Mutating an antibody Fv against toxin RelG

The target is the bacterial toxin RelG: MRAQGHPWKLEFRAGAQRALEGLAQRNPHIASKLIQKIQWLRKNVDSIRHEKLRGREEYSLHFGQYRVLYELDWTQQRIVIVRVGAHNAAYRG

The starting Fv, numbered sequentially along each chain: VH: EVQLVESGAEVVKPGASVKMSCKASGYTLTDRYMHWIKQTPGQGLEWIGAINLGSGYTSYTQKFKVKATLTSDKSSSTAYMQLSSLTSEDSAVYFCARLYTDDDTYFDYWGQGTSVTVSS VL: DIVMTQSPASLTVSLGQRATISCRASKSGGNIVFLLRHWYQQRPGQPPKLLIYLAHNLASGVPARFNGSGSGTDFTLNIHPVEEEDAATYYCQHELNNIYTFGSGTKLEIK

Predicted complex (target, then binder):
């Protein structure tokens, strides 16, 4: 069993950071839980099945009606959070 | 119900070593980290490192990598920190603390602190 | 390397008034998320106690007169109304790449 504590480096693109700041102003509880999910992601990269977007290099992490698009750099063990947004229809699909 | 109970105060001479303990109870300790934080009198808080209580895996800041050695005893739910080659700069209060979950970044429970005084 | 700078280093506030404590993270690129900021209260002779987590959430048992806010690299703790039991040192805290960094501390005294 892999020991927790080998978390990947975490980087946010400027747009993703702005989106999280905006979400935190509108709904701080949702923003907090989304951040906790991202922290879970960086600490569990090796043990989870990443959902890749069709025809793109990004992966998708879902939380309620929100999704987080991210890239993985396996060489540097780095996660780049590219976009954060709400997609009502996309979350159902 | 969560408790972190640290060993008692130590008065030691320069150049000596000291080993302190932190006994954890009240939660599932499997695959959980124990963190150590230094507080210098009248100064701020400095994170030293962490140890996984189950696996024994350790992580340290660069500053403490030589000074501190973290170990654990899984059967007694106890984490240990040994400080070596003590100087007056090592006189401090040393806390153990846990993150709320190891996926979180804030410390929700702290031990009562172990005071170390390095005195000639 | 993130440096957490608190201001002021100490302040004295009259009972019932507002205390405002600031914490600023150094700007070292786009890796800073203000929601990863936490506050601790440490009364004399006691360990630090979690006060606010994830910028604005009150820890269990913390009264509503404590409020955390912020954006970007700036993060504040507000206490209103200030009570005698609030005399303590307050620390902000951040994590980046598995390194936990505490602010320099702010000592609050009640007049």
């Amino acid at each position: 069993m892999r020991a927790q504590g080998h978390p990947w480096k975490l980087e946010f693109r400027a747009g993703a950071q702005r989106a999280l700041e905006g979400l935190a102003q509108r709904n701080p509880h949702i923003a907090s839980k989304l951040i906790q999910k991202i922290q879970w992601l960086r600490k569990n990269v090796d043990s989870i099945r990443h959902e890749k977007l069709r025809g793109r290099e990004e992966y998708s992490l879902h939380f309620g009606q929100y999704r987080v698009l991210y890239e993985l750099d396996w060489t540097q063990q780095r996660i780049v959070i590219v976009r954060v947004g709400a997609h009502n229809a996309a979350y159902r699909g | 119900e969560v408790q972190l109970v640290e060993s008692g105060a130590e008065v030691v001479k320069p150049g000596a070593s000291v080993k302190m303990s932190c006994k954890a109870s009240g939660y599932t300790l499997t695959d959980r980290y124990m963190h150590w934080i230094k507080q210098t009198p009248g100064q701020g808080l400095e994170w030293i490192g962490a140890i996984n209580l189950g696996s024994g895996y350790t992580s340290y800041t660069q500053k403490f990598k030589v000074k501190a050695t973290l170990t654990s005893d899984k059967s007694s739910s106890t984490a240990y920190m040994q400080l070596s080659s003590l100087t007056s700069e090592d006189s401090a209060v040393y806390f153990c603390a846990r993150l709320y979950t190891d996926d979180d970044t804030y410390f929700d429970y702290w031990g009562q602190g172990t005071s170390v005084t390095v005195s000639s | 390397d993130i440096v957490m700078t608190q201001s002021p280093a100490s302040l004295t506030v009259s009972l019932g008034q507002r205390a405002t404590i600031s914490c600023r993270a150094s700007k070292s690129g786009g890796n800073i998320v203000f929601l990863l900021r936490h506050w601790y209260q440490q009364r004399p002779g006691q360990p630090p106690k979690l006060l606010i987590y994830l910028a604005h959430n009150l820890a269990s048992g913390v009264p509503a007169r404590f409020n955390g806010s912020g954006s970007g690299t700036d993060f504040t703790l507000n206490i209103h109304p200030v009570e005698e039991e609030d005399a303590a040192t307050y620390y902000c805290q951040h994590e980046l790449n598995n390194i936990y960094t505490f602010g320099s501390g702010t000592k609050l005294e009640i007049k």

All structures and binding outcomes here are computed predictions, not measurements.

VH D102 (CDR-H3) hydrogen-bonds through its backbone to target K43, and VL N31 (CDR-L1) rests against target E11. Would you expect VH D102L with VL N31F to bind more strongly or more weakly?

Prediction: Neither; the starting design remains the template. L102 keeps the backbone bond, which needs no particular side chain, while F31 only grazes target F12 and Q17.

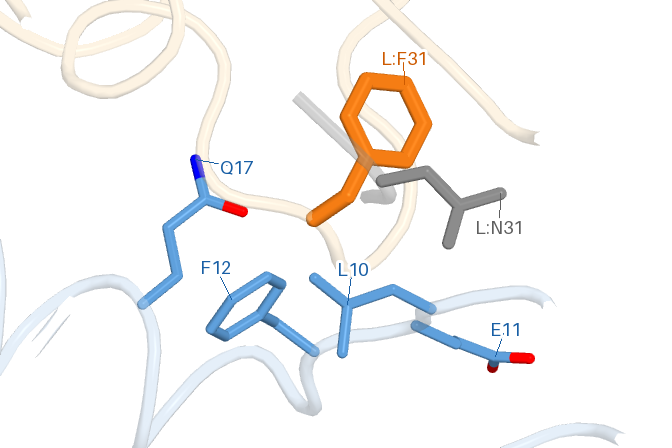
VL N31F near target E11, F12 and Q17, with the old side chain gray, the new one orange and target residues blue. Only one of the repeated predictions is pictured each time, with dashes for its possible hydrogen bonds; the text follows the consensus of the predictions, so the two can differ.

VL I32 (CDR-L1) brushes target Q17. How does predicted binding of the I32S mutant compare with the template's?

Prediction: It binds about as well, so the template stays. Serine lies against target F12, and the isoleucine's bulk apparently contributes little.

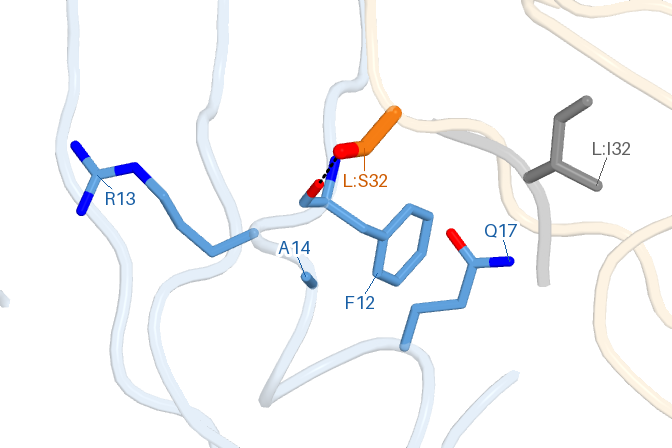
VL I32S near target F12 and Q17, with the old binder overlaid on the new pose.

VL F34 (CDR-L1) leans on target E21. Going by predicted binding, is F34Y a mutation you would regret ordering?

Prediction: No, binding improves, and this becomes the template. Tyrosine keeps the E21 contact and hydrogen-bonds to target Q25. Its added hydroxyl probably suits this polar stretch of helix.

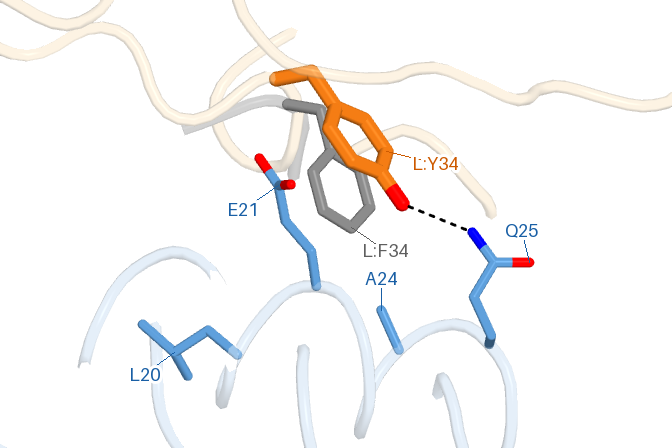
VL F34Y beside target E21, A24 and Q25.

VL N98 (CDR-L3) sits against target P7. If the binder carried N98D, would predicted binding get stronger?

Prediction: Yes, and the mutation is kept. The pose shifts, and D98 replaces VL E95 as the salt-bridge partner of target R42, while VH D103 pairs with target K43. Negative charge likely suits this basic patch, though the shift may also contribute.

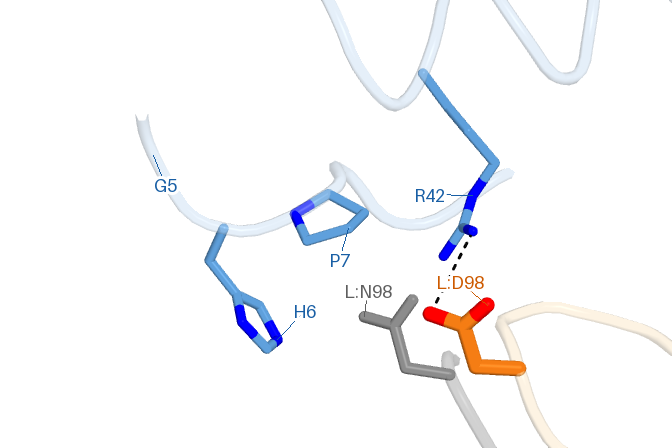
VL N98D with target P7 and R42.

VL L35 (CDR-L1) nestles against target L20 and A24. Would you expect L35F to make a stronger or weaker binder?

Prediction: Neither, so leucine stays. The ring reaches target F12, Q17, L20, E21 and I35, but VL Y34 loses its contact with E21, which may cancel any gain.

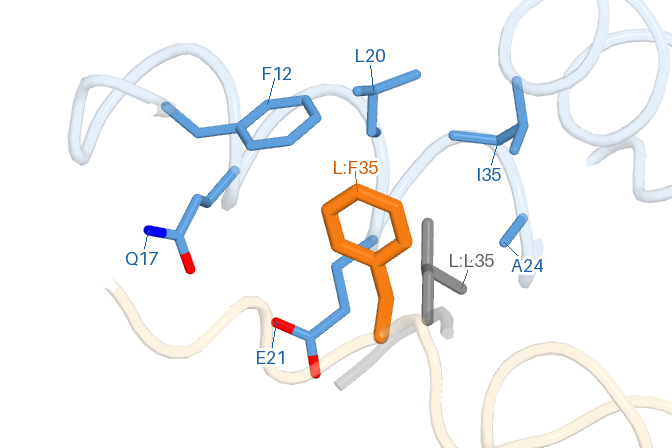
VL L35F among target F12, L20, E21 and I35.

VH D31 (CDR-H1) grazes target M1, while VH D103 (CDR-H3) touches target Q36 and W40 and forms a salt bridge with K43. How does the VH D31E, D103G mutant compare in predicted binding?

Prediction: It binds more weakly and is dropped. E31 finds no lasting partner, and G103 only skims the helix. Losing the D103 side chain is the likelier cause, though neither mutation is tested alone.

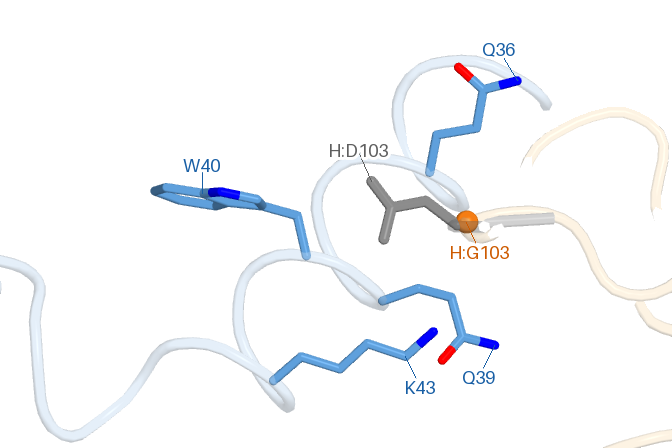
VH D103G opposite target Q36, W40 and K43.

VH Y100 (CDR-H3) brushes target Q36, and VL N31 now hydrogen-bonds to the backbone of target F12. Judging by predicted binding, would you regret ordering VH Y100E with VL N31F?

Prediction: Probably; binding worsens and the template stays. E100 makes no stable contact, F31 trades the backbone bond for contact with target Q17, and the VH D103 salt bridge disappears. N31F was tolerated in an earlier pair, before that backbone bond formed, so either mutation could be responsible.

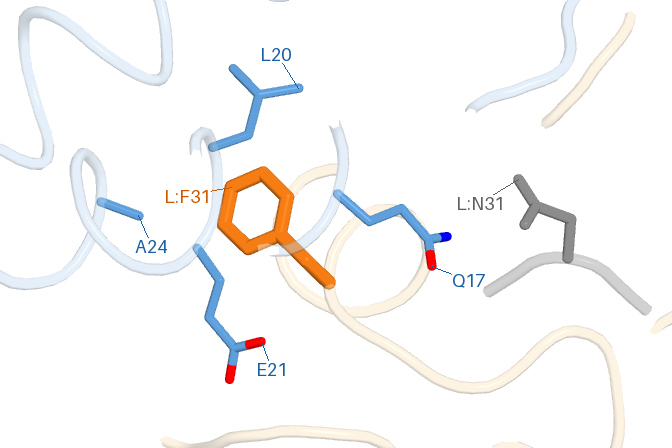
VL N31F near target Q17 and L20, with the old binder overlaid on the new pose.

VH Y33 (CDR-H1) makes only glancing contact with target R2. Would Y33F strengthen predicted binding?

Prediction: No, binding stays about the same, and tyrosine remains. Phenylalanine grazes R2 just as lightly, so the hydroxyl seems dispensable.

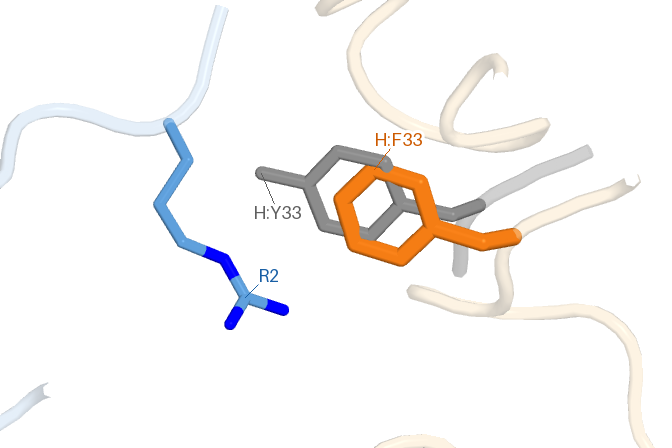
VH Y33F near target R2.

VH D104 (CDR-H3) touches and hydrogen-bonds to target Q36, and VL N31 bonds to the backbone of target F12. Would you expect VH D104W with VL N31Q to bind more strongly or more weakly?

Prediction: More strongly, and both are carried forward. W104 lies against Q36 without the hydrogen bond. Q31 keeps its backbone bond and also presses against target E11 and F12. Broader packing may explain the gain, but the credit cannot be divided.

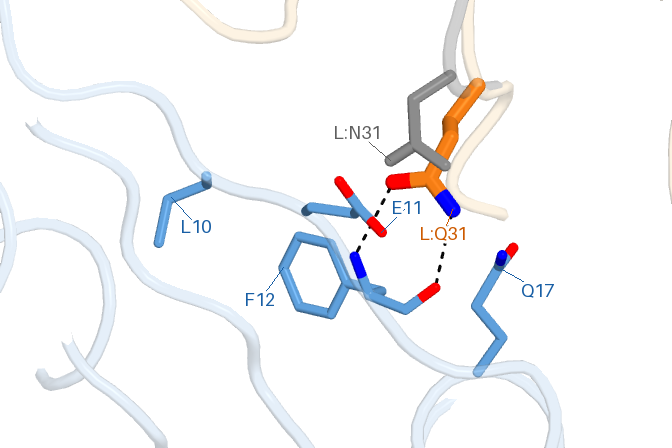
VL N31Q beside target E11 and F12.

VL V33 (CDR-L1) rests on target F12. How does predicted binding of V33I compare with the template's?

Prediction: It is comparable, so valine stays. Isoleucine keeps F12 and also reaches target Q17, a polar residue that may offer little to an extra methyl group.

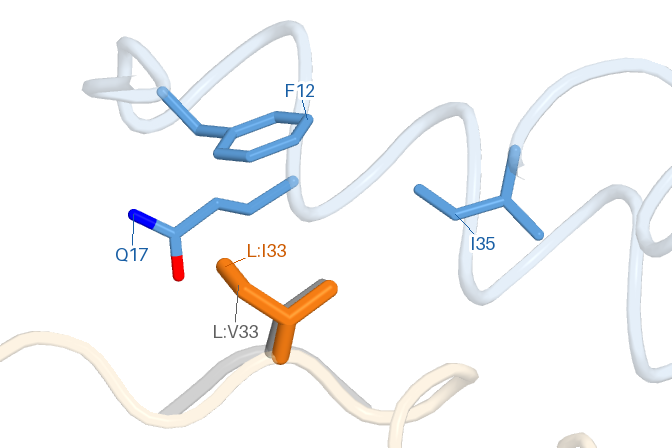
VL V33I near target F12 and Q17.

VH D103 now only skims target Q39, W40 and K43, while VL L54 (CDR-L2) contacts target S32 and I35. For predicted binding, is VH D103E with VL L54D an order you would regret?

Prediction: No, binding improves, and the pair joins the template. The longer E103 settles against target Q36, Q39 and W40. D54 hydrogen-bonds to S32, and nearby VL N57 gains bonds to the backbone of target P28 and H29. Extra reach, better polar pairing or both could be responsible.

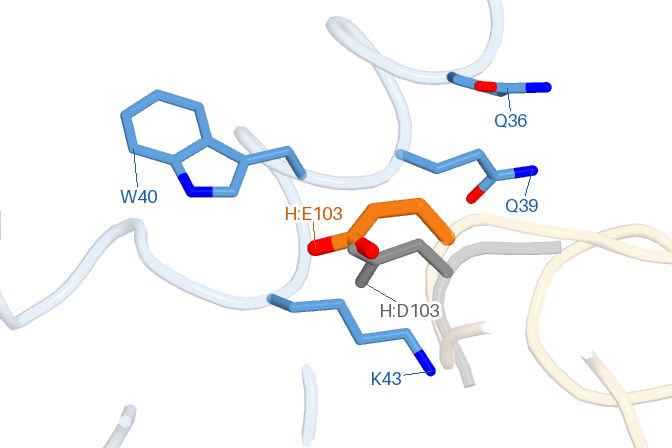
VH D103E along target Q36, Q39, W40 and K43.

VL Y53 (framework) brushes target S32, and VL L96 (CDR-L3) sits against target L10. If the binder carried VL Y53D and L96I, would predicted binding get stronger?

Prediction: No, it would weaken sharply, and both are discarded. No reliable binding pose emerges, so contacts cannot show which mutation does the damage.

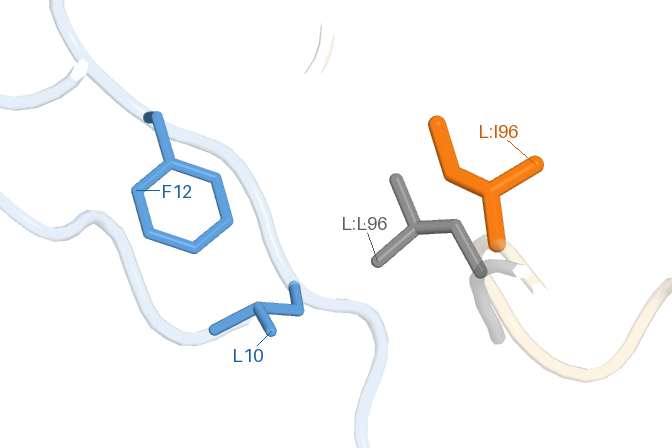
VL L96I with target L10 and F12.

VL L96 still meets target L10 in the template. Would you expect L96Y alone to give a stronger or weaker binder?

Prediction: Much weaker, so leucine stays. Tyrosine hardly reaches L10, and VH E103 loses target Q39, although VL E95 regains its salt bridge to target R42. The spot beside L10 seems to suit leucine's shape.

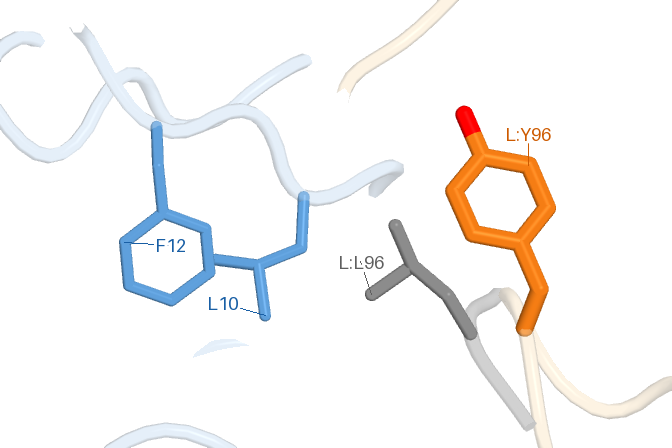
VL L96Y near target L10 and F12.

VL N97 (CDR-L3) touches target K9 and hydrogen-bonds to the backbone of target L10. How does the N97L mutant compare in predicted binding?

Prediction: It binds far more weakly and is dropped. No dependable pose is found. Leucine's side chain cannot hydrogen-bond, so an anchor to the target strand is probably lost.

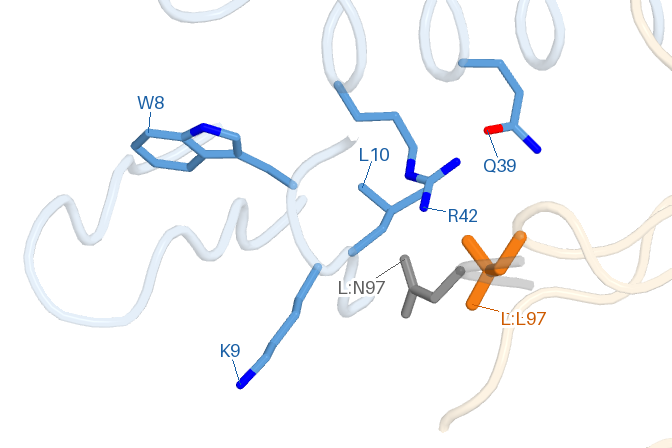
VL N97L near target K9 and L10.

VL L36 (CDR-L1) lies against target I35. Would predicted binding make you regret ordering L36I?

Prediction: Very likely; binding gets much worse and the template stays. Isoleucine still touches I35, but VL Y34 loses target E21, A24 and Q25. Branching closer to the backbone may displace the loop.

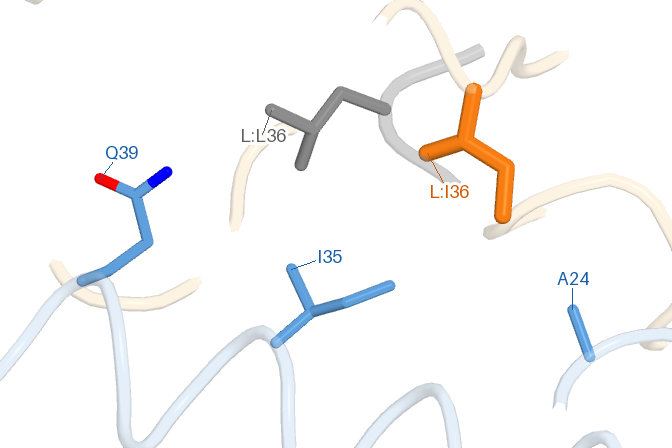
VL L36I near target A24, I35 and Q39.

The best design carries VH D103E and D104W with VL N31Q, F34Y, L54D and N98D. It has a confidently modelled interface and is predicted to bind far better than the start: VH: EVQLVESGAEVVKPGASVKMSCKASGYTLTDRYMHWIKQTPGQGLEWIGAINLGSGYTSYTQKFKVKATLTSDKSSSTAYMQLSSLTSEDSAVYFCARLYTDEWTYFDYWGQGTSVTVSS VL: DIVMTQSPASLTVSLGQRATISCRASKSGGQIVYLLRHWYQQRPGQPPKLLIYDAHNLASGVPARFNGSGSGTDFTLNIHPVEEEDAATYYCQHELNDIYTFGSGTKLEIK

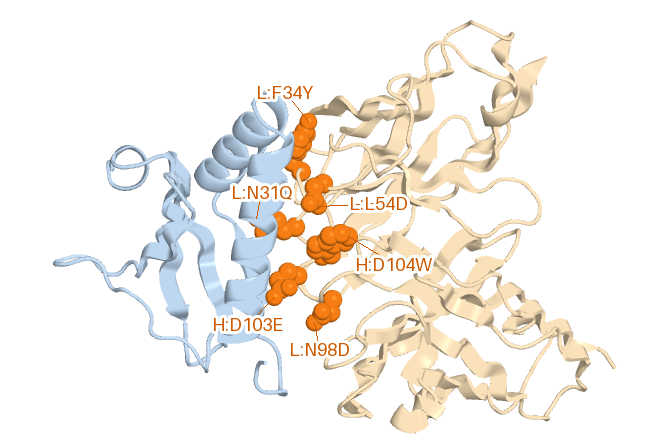
The final complex, target pale blue and binder pale orange, with side chains that differ from the start as orange spheres.

The predictions favor a binder that holds RelG largely through VL. Along the target strand, they favor leucine at VL 96 against L10 and amides at VL 97 and 31 bonding to the L10 and F12 backbones. On the helices, they favor tyrosine at VL 34 for Q25, leucine at VL 36 for I35, a hydrophobic VL 35 for L20, and aspartate at VL 98 for R42 and K43. VH E103 and W104 near target Q36, and VL D54 at target S32, are supported only as parts of paired mutations.

The predictions argue against VL N97L, L96Y and L36I, and less certainly against stripping the side chain from VH 103. Extra contacts alone, as with VL L35F and V33I, bring no expected gain.